A lone tyrosine sits in a site rich in leucine and phenylalanine, where strand, helix and loops meet. The site belongs to our target, glycerol dehydratase from Eubacteriales Family XIII Incertae Sedis, possibly just one domain of it, and our binder is a nanobody. Every structure here is computed, and every effect on binding is a model's judgment of the interface rather than a measurement.

Here is the target: MLISEGSKPAIMIHVNEKFGGENILDQICHGIEEEGIPYEVKVVNGRDHIAMAYEACQTSRLGVGIGITEGYIALHYEKLEAESPLFCISTHEDMEKIRSMGTNGARLVKRMPFKNLRE

And here is the starting nanobody: QVQLQESGGGLVQAGGSLRLSCTASGRTSRIYEVGWFRQAPGKDREFVAAINFLIDYTDNAGSVKGRFTISRDNAKNTVYLQMNSLKPEDTAVYYCAAGATGPGSSPNAYDYWGQGTQVTVSS

We number sequentially along each chain, with no antibody scheme. At the outset, the binder's CDR1 rests Y32 on target L80 and L86, CDR2 spans target Y77, L86, L108 and the loop from R111 to F114, and CDR3 reaches target F87, F114, N116 and R118. Each mutant edits the binder and is compared with the incumbent, the best design so far.

## Mutant 1

We begin in CDR2 with L54E/D56W. L54 nestles against target Y77, L86 and L108, and its backbone hydrogen-bonds to target R111, a residue that D56 only grazes.

If we make these edits, predicted binding is far poorer, and the model finds no placement it trusts. Burying a carboxylate among oily side chains is a plausible cause, though the bulky tryptophan may share the blame.

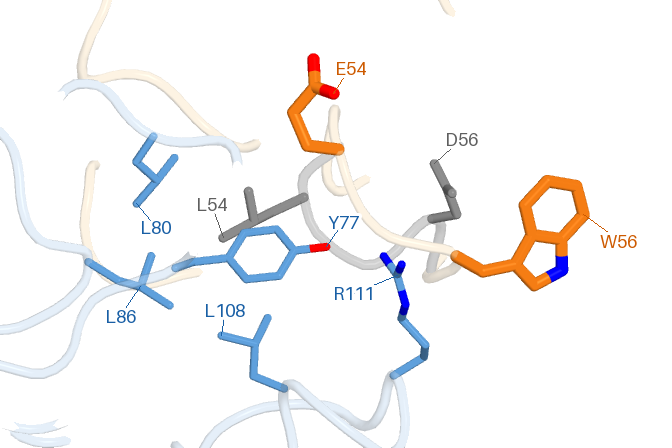
L54E/D56W laid onto the earlier pose near target Y77, L86, L108 and R111, with old side chains gray, new ones orange and target residues blue. Each close-up shows one of several predicted models, with close polar atoms joined by dashes; only those that persist from model to model count as bonds in the text.

## Mutant 2

Next comes Y57D/P103H. In CDR2, Y57 lies against target P113, while in CDR3, P103 leans on target N116.

The mutant's affinity is estimated to be far below the incumbent's, with no dependable pose. Aromatic rings stack well on proline, and proline itself stiffens a loop, so either loss could matter.

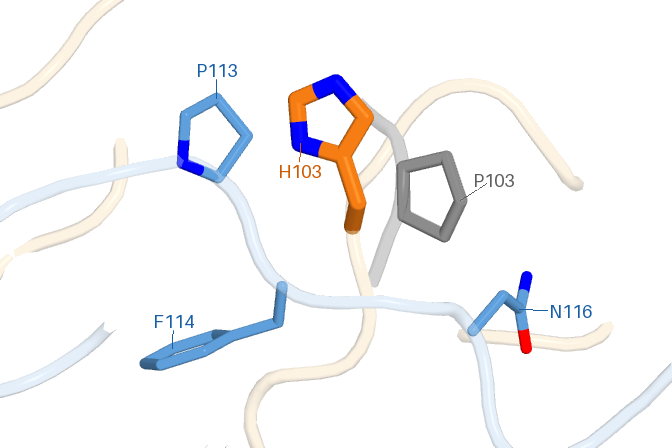
P103H beside target P113, F114 and N116.

## Mutant 3

Now a single edit in CDR3, D111W. The aspartate forms a salt bridge with target R118.

With D111W, the modelled association seems to deteriorate sharply, and the binder's position becomes uncertain. We can infer that this pose needs the charge pair, or has no room for an indole here, or both.

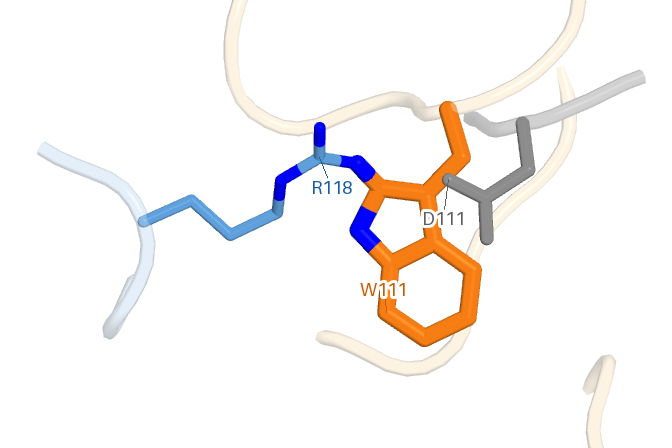
D111W next to target R118.

## Mutant 4

D56T/P103L revisits two positions. D56 brushes target R111, and P103 sits against target N116.

The pair yields a binder predicted to grip far less firmly than the incumbent, without a credible pose. Both replacements of P103 fare badly, hinting that its ring shapes CDR3. But the same holds for D56, and neither position is edited alone.

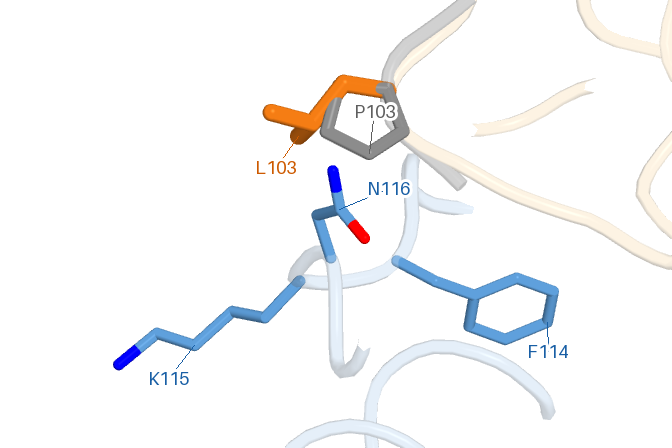
P103L near target F114, K115 and N116.

## Mutant 5

Consider I55V/S106I. I55 in CDR2 fits against target R111, M112 and F114, while S106 in CDR3 has no lasting contact with the target.

The computed effect on binding is strongly unfavorable, and no reliable complex emerges. Valine may be a carbon too short to fill the space, or the branched isoleucine at 106 may distort CDR3.

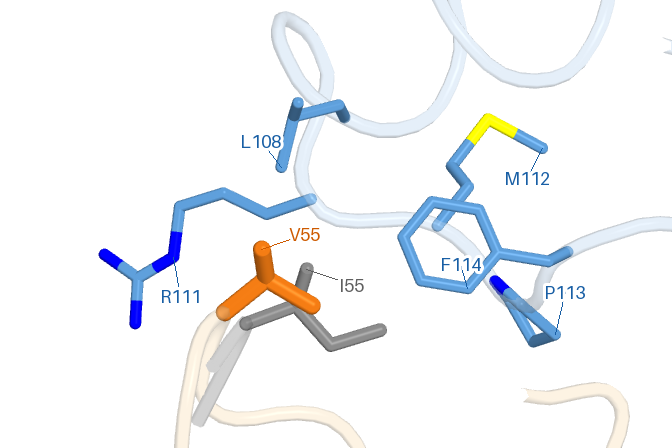
I55V among target L108, R111, M112, P113 and F114.

## Mutant 6

G99R/G104S replaces two CDR3 glycines, neither in steady contact with the target.

Here the prediction is an improvement on the incumbent, so both edits are carried forward. The pose shifts. Binder T101 leaves target F87 and F114 for L80, S84 and P85, and binder Y32 lets go of target L80.

The new side chains hardly explain the gain: S104 makes no steady contact, and R99 sits near the like charge of target R118. Perhaps removing glycines narrows the shapes CDR3 can take, favoring one that suits this surface.

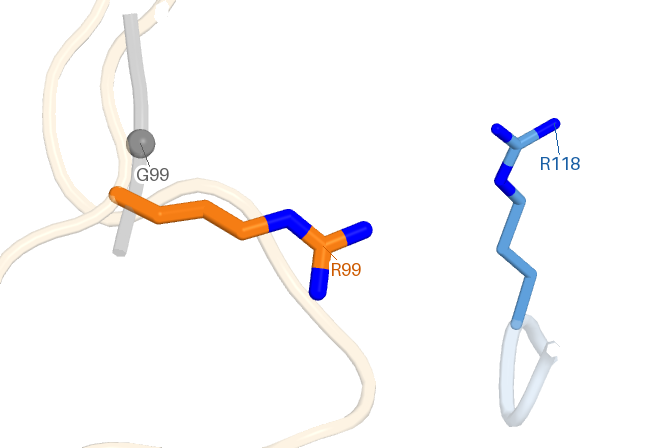
G99R close to target R118.

## Mutant 7

R99L changes that new arginine, whose positive charge lies near target R118.

If we make this edit, binding is likely to be comparable in the model, and the incumbent stays. L99 just skims target L117. Elsewhere, binder R27 gains a salt bridge with target E81, and binder I55 loses target F114. Since leucine serves about as well, the charge at 99 seems neither essential nor very costly.

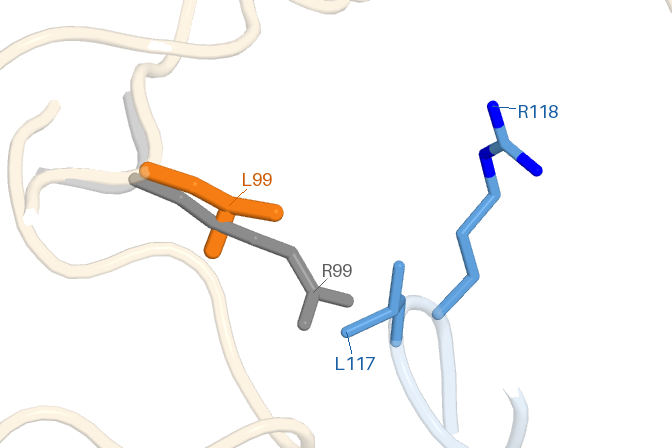
R99L beside target L117 and R118.

## Mutant 8

Back in CDR2, we have L54K on its own. The leucine is cradled by target Y77, L86 and L108.

Affinity is estimated to be much lower than the incumbent's, and the model cannot settle on a pose. This time the position is isolated. With glutamate also faring badly, the likely lesson is that this hydrophobic patch resists a charge of either sign.

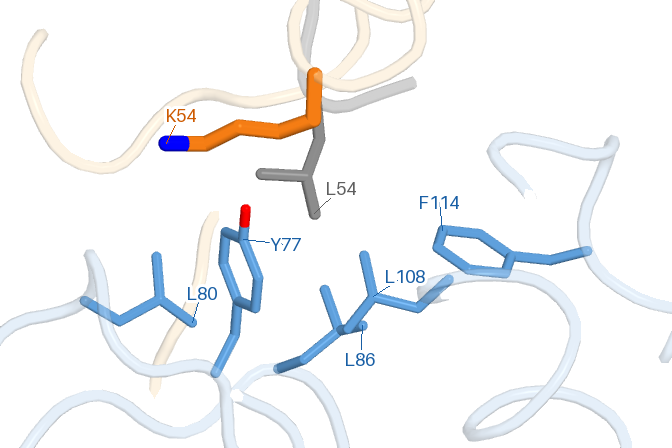
L54K laid onto the earlier pose, among target Y77, L80, L86, L108 and F114.

## Mutant 9

T101I/S105I edits two CDR3 hydroxyl residues. T101 touches target L80, S84, P85 and L86. S105 hydrogen-bonds to the backbone of target L86 and pairs backbone to backbone with target C88.

With these edits, the predicted association seems to fall away steeply, leaving no trustworthy pose. CDR3 runs close along a target strand here, and isoleucine at either position may crowd it or leave polar groups without partners.

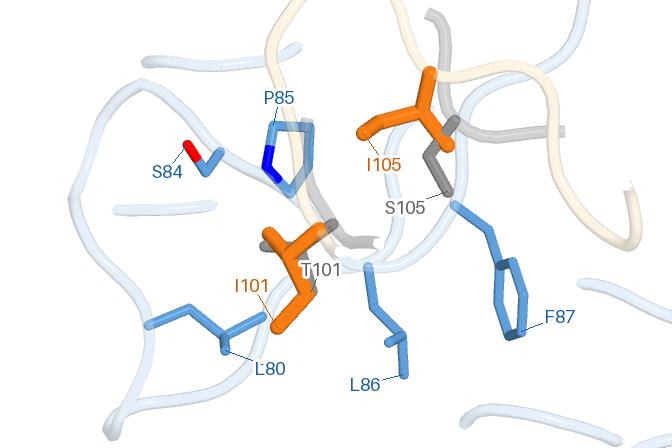
T101I/S105I along target L80, S84, P85, L86 and F87.

## Mutant 10

Now take A50D/T101H. A50 in CDR2 makes no regular contact, and T101 lies against target L80, S84, P85 and L86.

This yields a binder expected to grip more firmly, and it becomes the incumbent. H101 keeps target L80 and L86 and hydrogen-bonds to both the side chain and backbone of target S84. Binder Y32, S105 and P107 gain target F114, F87 and K97, respectively.

Histidine offers a flat face for the leucines and polar nitrogens for the serine, which makes it an attractive explanation. Yet D50, though it stays off the target, could contribute indirectly.

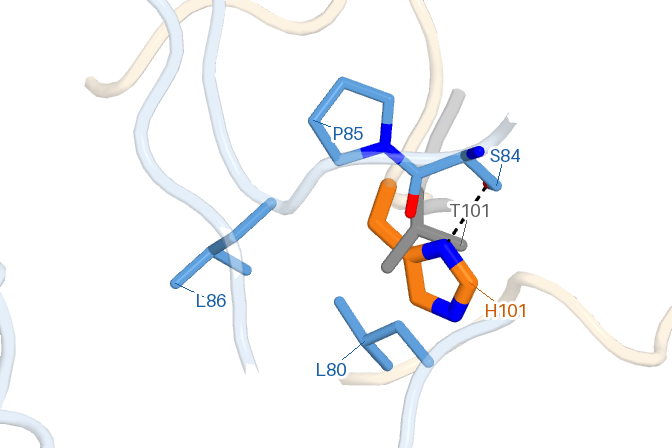
T101H beside target L80, S84, P85 and L86.

## Mutant 11

Y57L/G102F spans two loops. Y57 rests on target P113, and G102 shares a backbone hydrogen bond with target P85.

The modelled effect is heavily unfavorable, with no convincing placement. A phenyl ring may not fit where the two backbones approach so closely. This is also another poor showing without Y57, so the cause remains open.

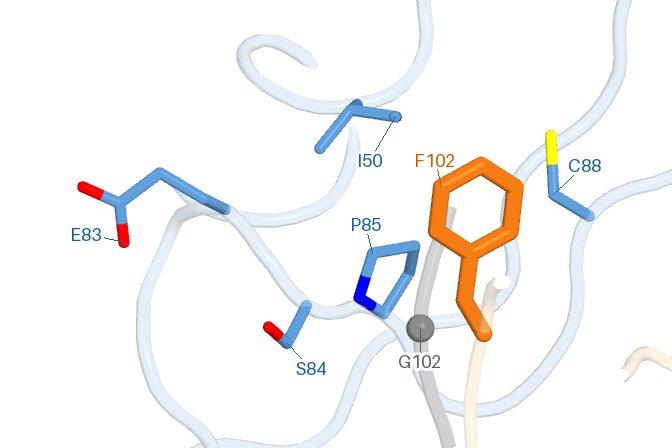
G102F near target I50, E83, S84, P85 and C88.

## Mutant 12

Further along CDR3 is P107H/N108E. P107 contacts target F87 and K97, while N108 lightly touches target K97, L117 and R118.

The prediction is essentially no change, and we keep the incumbent. H107 meets target F87, F114 and N116, hydrogen-bonding to N116 and to the backbone of target L117. E108 lies against L117 and forms a salt bridge with target K97.

Meanwhile, binder Y32 loses target L86, and binder S105 loses target F87 and its bond to L86. The gains and losses may simply cancel.

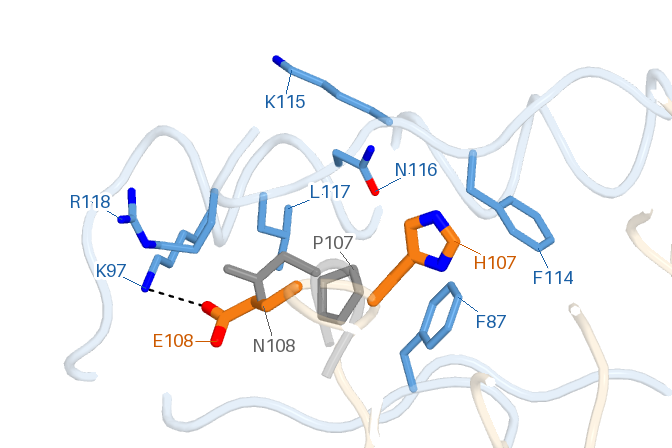
P107H/N108E among target F87, K97, F114, N116 and L117.

## Mutant 13

G102A/P107Y adds bulk to CDR3. G102 bonds through its backbone to target P85, and P107 sits against target F87 and K97.

If we make both edits, predicted binding is poorer. Yet A102 bonds to the backbones of target P85 and L86 and touches P85, F87 and C88. Y107 spreads over target F87, I89, K97, M101 and L117, hydrogen-bonding to S100 and N104.

What goes missing? Binder R30 and H101 lose hydrogen bonds to target S84, and binder S105 loses its bond to target L86. The extra bulk may pull the loop out of its preferred fit.

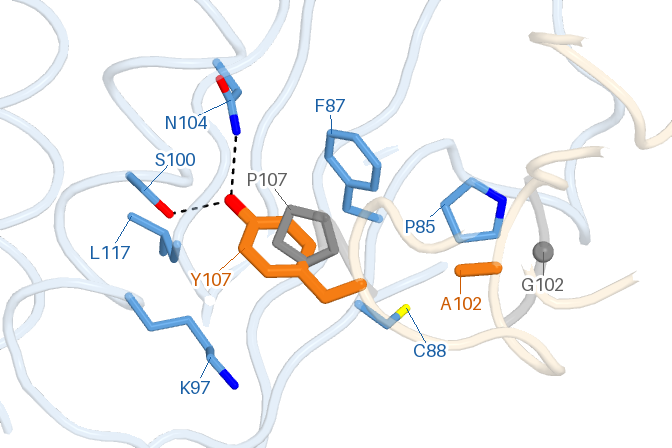
G102A/P107Y against target P85, F87, C88, K97, S100 and N104.

## Mutant 14

We turn to I55N/H101P. I55 contacts target L108, R111 and M112. H101 lies on target L80 and L86 and hydrogen-bonds to S84.

Estimated affinity is far lower than the incumbent's. N55 keeps target L108 and R111 but loses M112, while P101 touches target L80 and S84 without hydrogen bonds. Binder L54 and S105 also lose their links to target L86. Each edit plausibly costs something, since asparagine is polar for this patch and proline cannot donate a hydrogen bond.

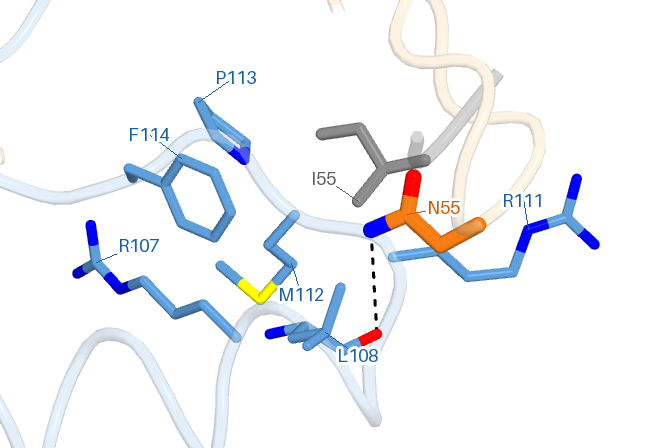
I55N near target L108, R111, M112 and F114.

## Mutant 15

N108G removes a CDR3 side chain that only brushes target K97, L117 and R118.

With N108G, the modelled association seems to improve, and this is our new incumbent. G108 makes just glancing contact with target N116 and L117. Binder L54 gains target F114, and binder P107 shifts its packing from target K97 to M101, while binder S105 gives up target F87. The benefit is probably indirect, with glycine letting the loop settle more comfortably.

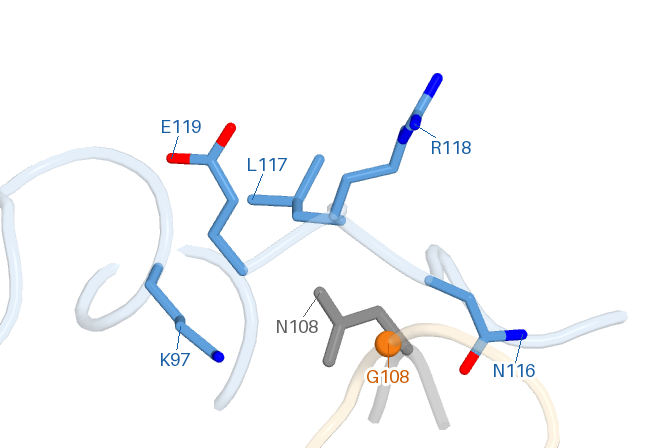
N108G near target K97, N116, L117 and R118.

## Mutant 16

L54V/H101S shortens two side chains. L54 now touches target Y77, L86, L108 and F114, and H101 combines contact with target L80 and L86 with hydrogen bonds to S84.

The resulting binder is predicted to grip less firmly than the incumbent. V54 reaches only target Y77, and S101 merely touches target S84. Binder I55 picks up target L108, but binder R30 loses its bond to S84. Both replacements look too short for the job, though we cannot divide the cost between them.

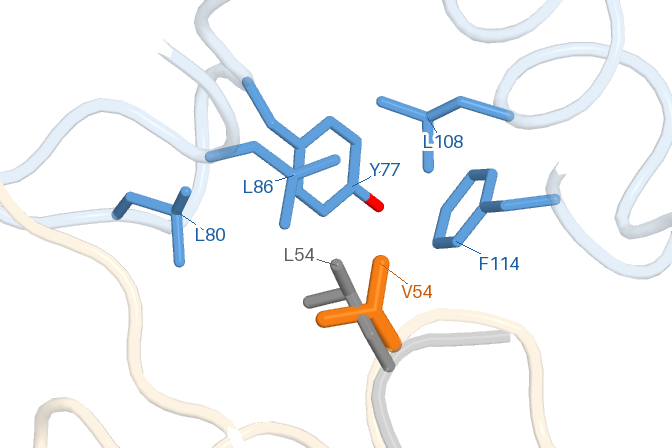
L54V facing target Y77, L80, L86, L108 and F114.

## Mutant 17

S105K edits the CDR3 serine that hydrogen-bonds to the backbone of target L86 and pairs its own backbone with target C88.

The computed effect on binding is about neutral, so the incumbent stands. K105 keeps the C88 pairing and drops the L86 bond, while binder P103 gains target P85. The serine hydroxyl thus appears dispensable, so its loss alone probably does not explain the earlier setbacks.

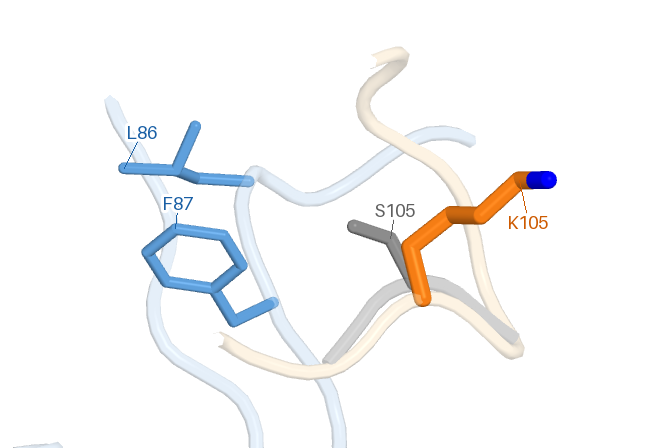
S105K beside target L86 and F87.

## What this target wants

The best design overall is mutant 15, carrying A50D/G99R/T101H/G104S/N108G. It is predicted to bind far better than the start, with a confidently modelled interface.

Its sequence is: QVQLQESGGGLVQAGGSLRLSCTASGRTSRIYEVGWFRQAPGKDREFVADINFLIDYTDNAGSVKGRFTISRDNAKNTVYLQMNSLKPEDTAVYYCAARAHGPSSSPGAYDYWGQGTQVTVSS

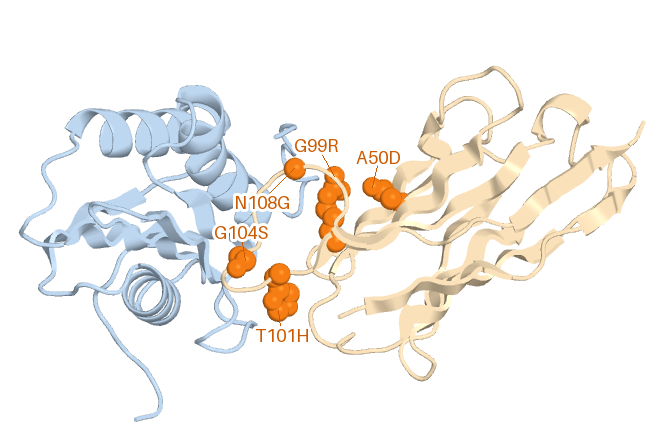
The final complex, with the target pale blue, the binder pale orange and side chains that differ from the start as orange spheres.

The predictions favor a hydrophobic CDR2. Binder position 54 suits leucine, uncharged and long enough to reach target Y77, L86, L108 and F114. Isoleucine at 55 covers target R111, M112 and F114, and tyrosine at 57 covers P113, though the evidence for both comes from paired edits. CDR1 supports them, with Y32 on target L86 and F114 and R30 bonded to target S84.

In CDR3, they favor histidine at 101 against target L80, S84 and L86, glycine at 102 bonded to target P85, and a backbone at 105 that pairs with target C88. Proline serves at 107, against target F87 and M101, and glycine is preferred to asparagine at 108. Position 99 accepts arginine or leucine, and 105 accepts serine or lysine.

Avoid charge at 54 and tryptophan at 111, and be wary of replacing P103 or enlarging G102. Above all, the predictions favor a close fit along the target from S84 to C88 over simply adding contacts.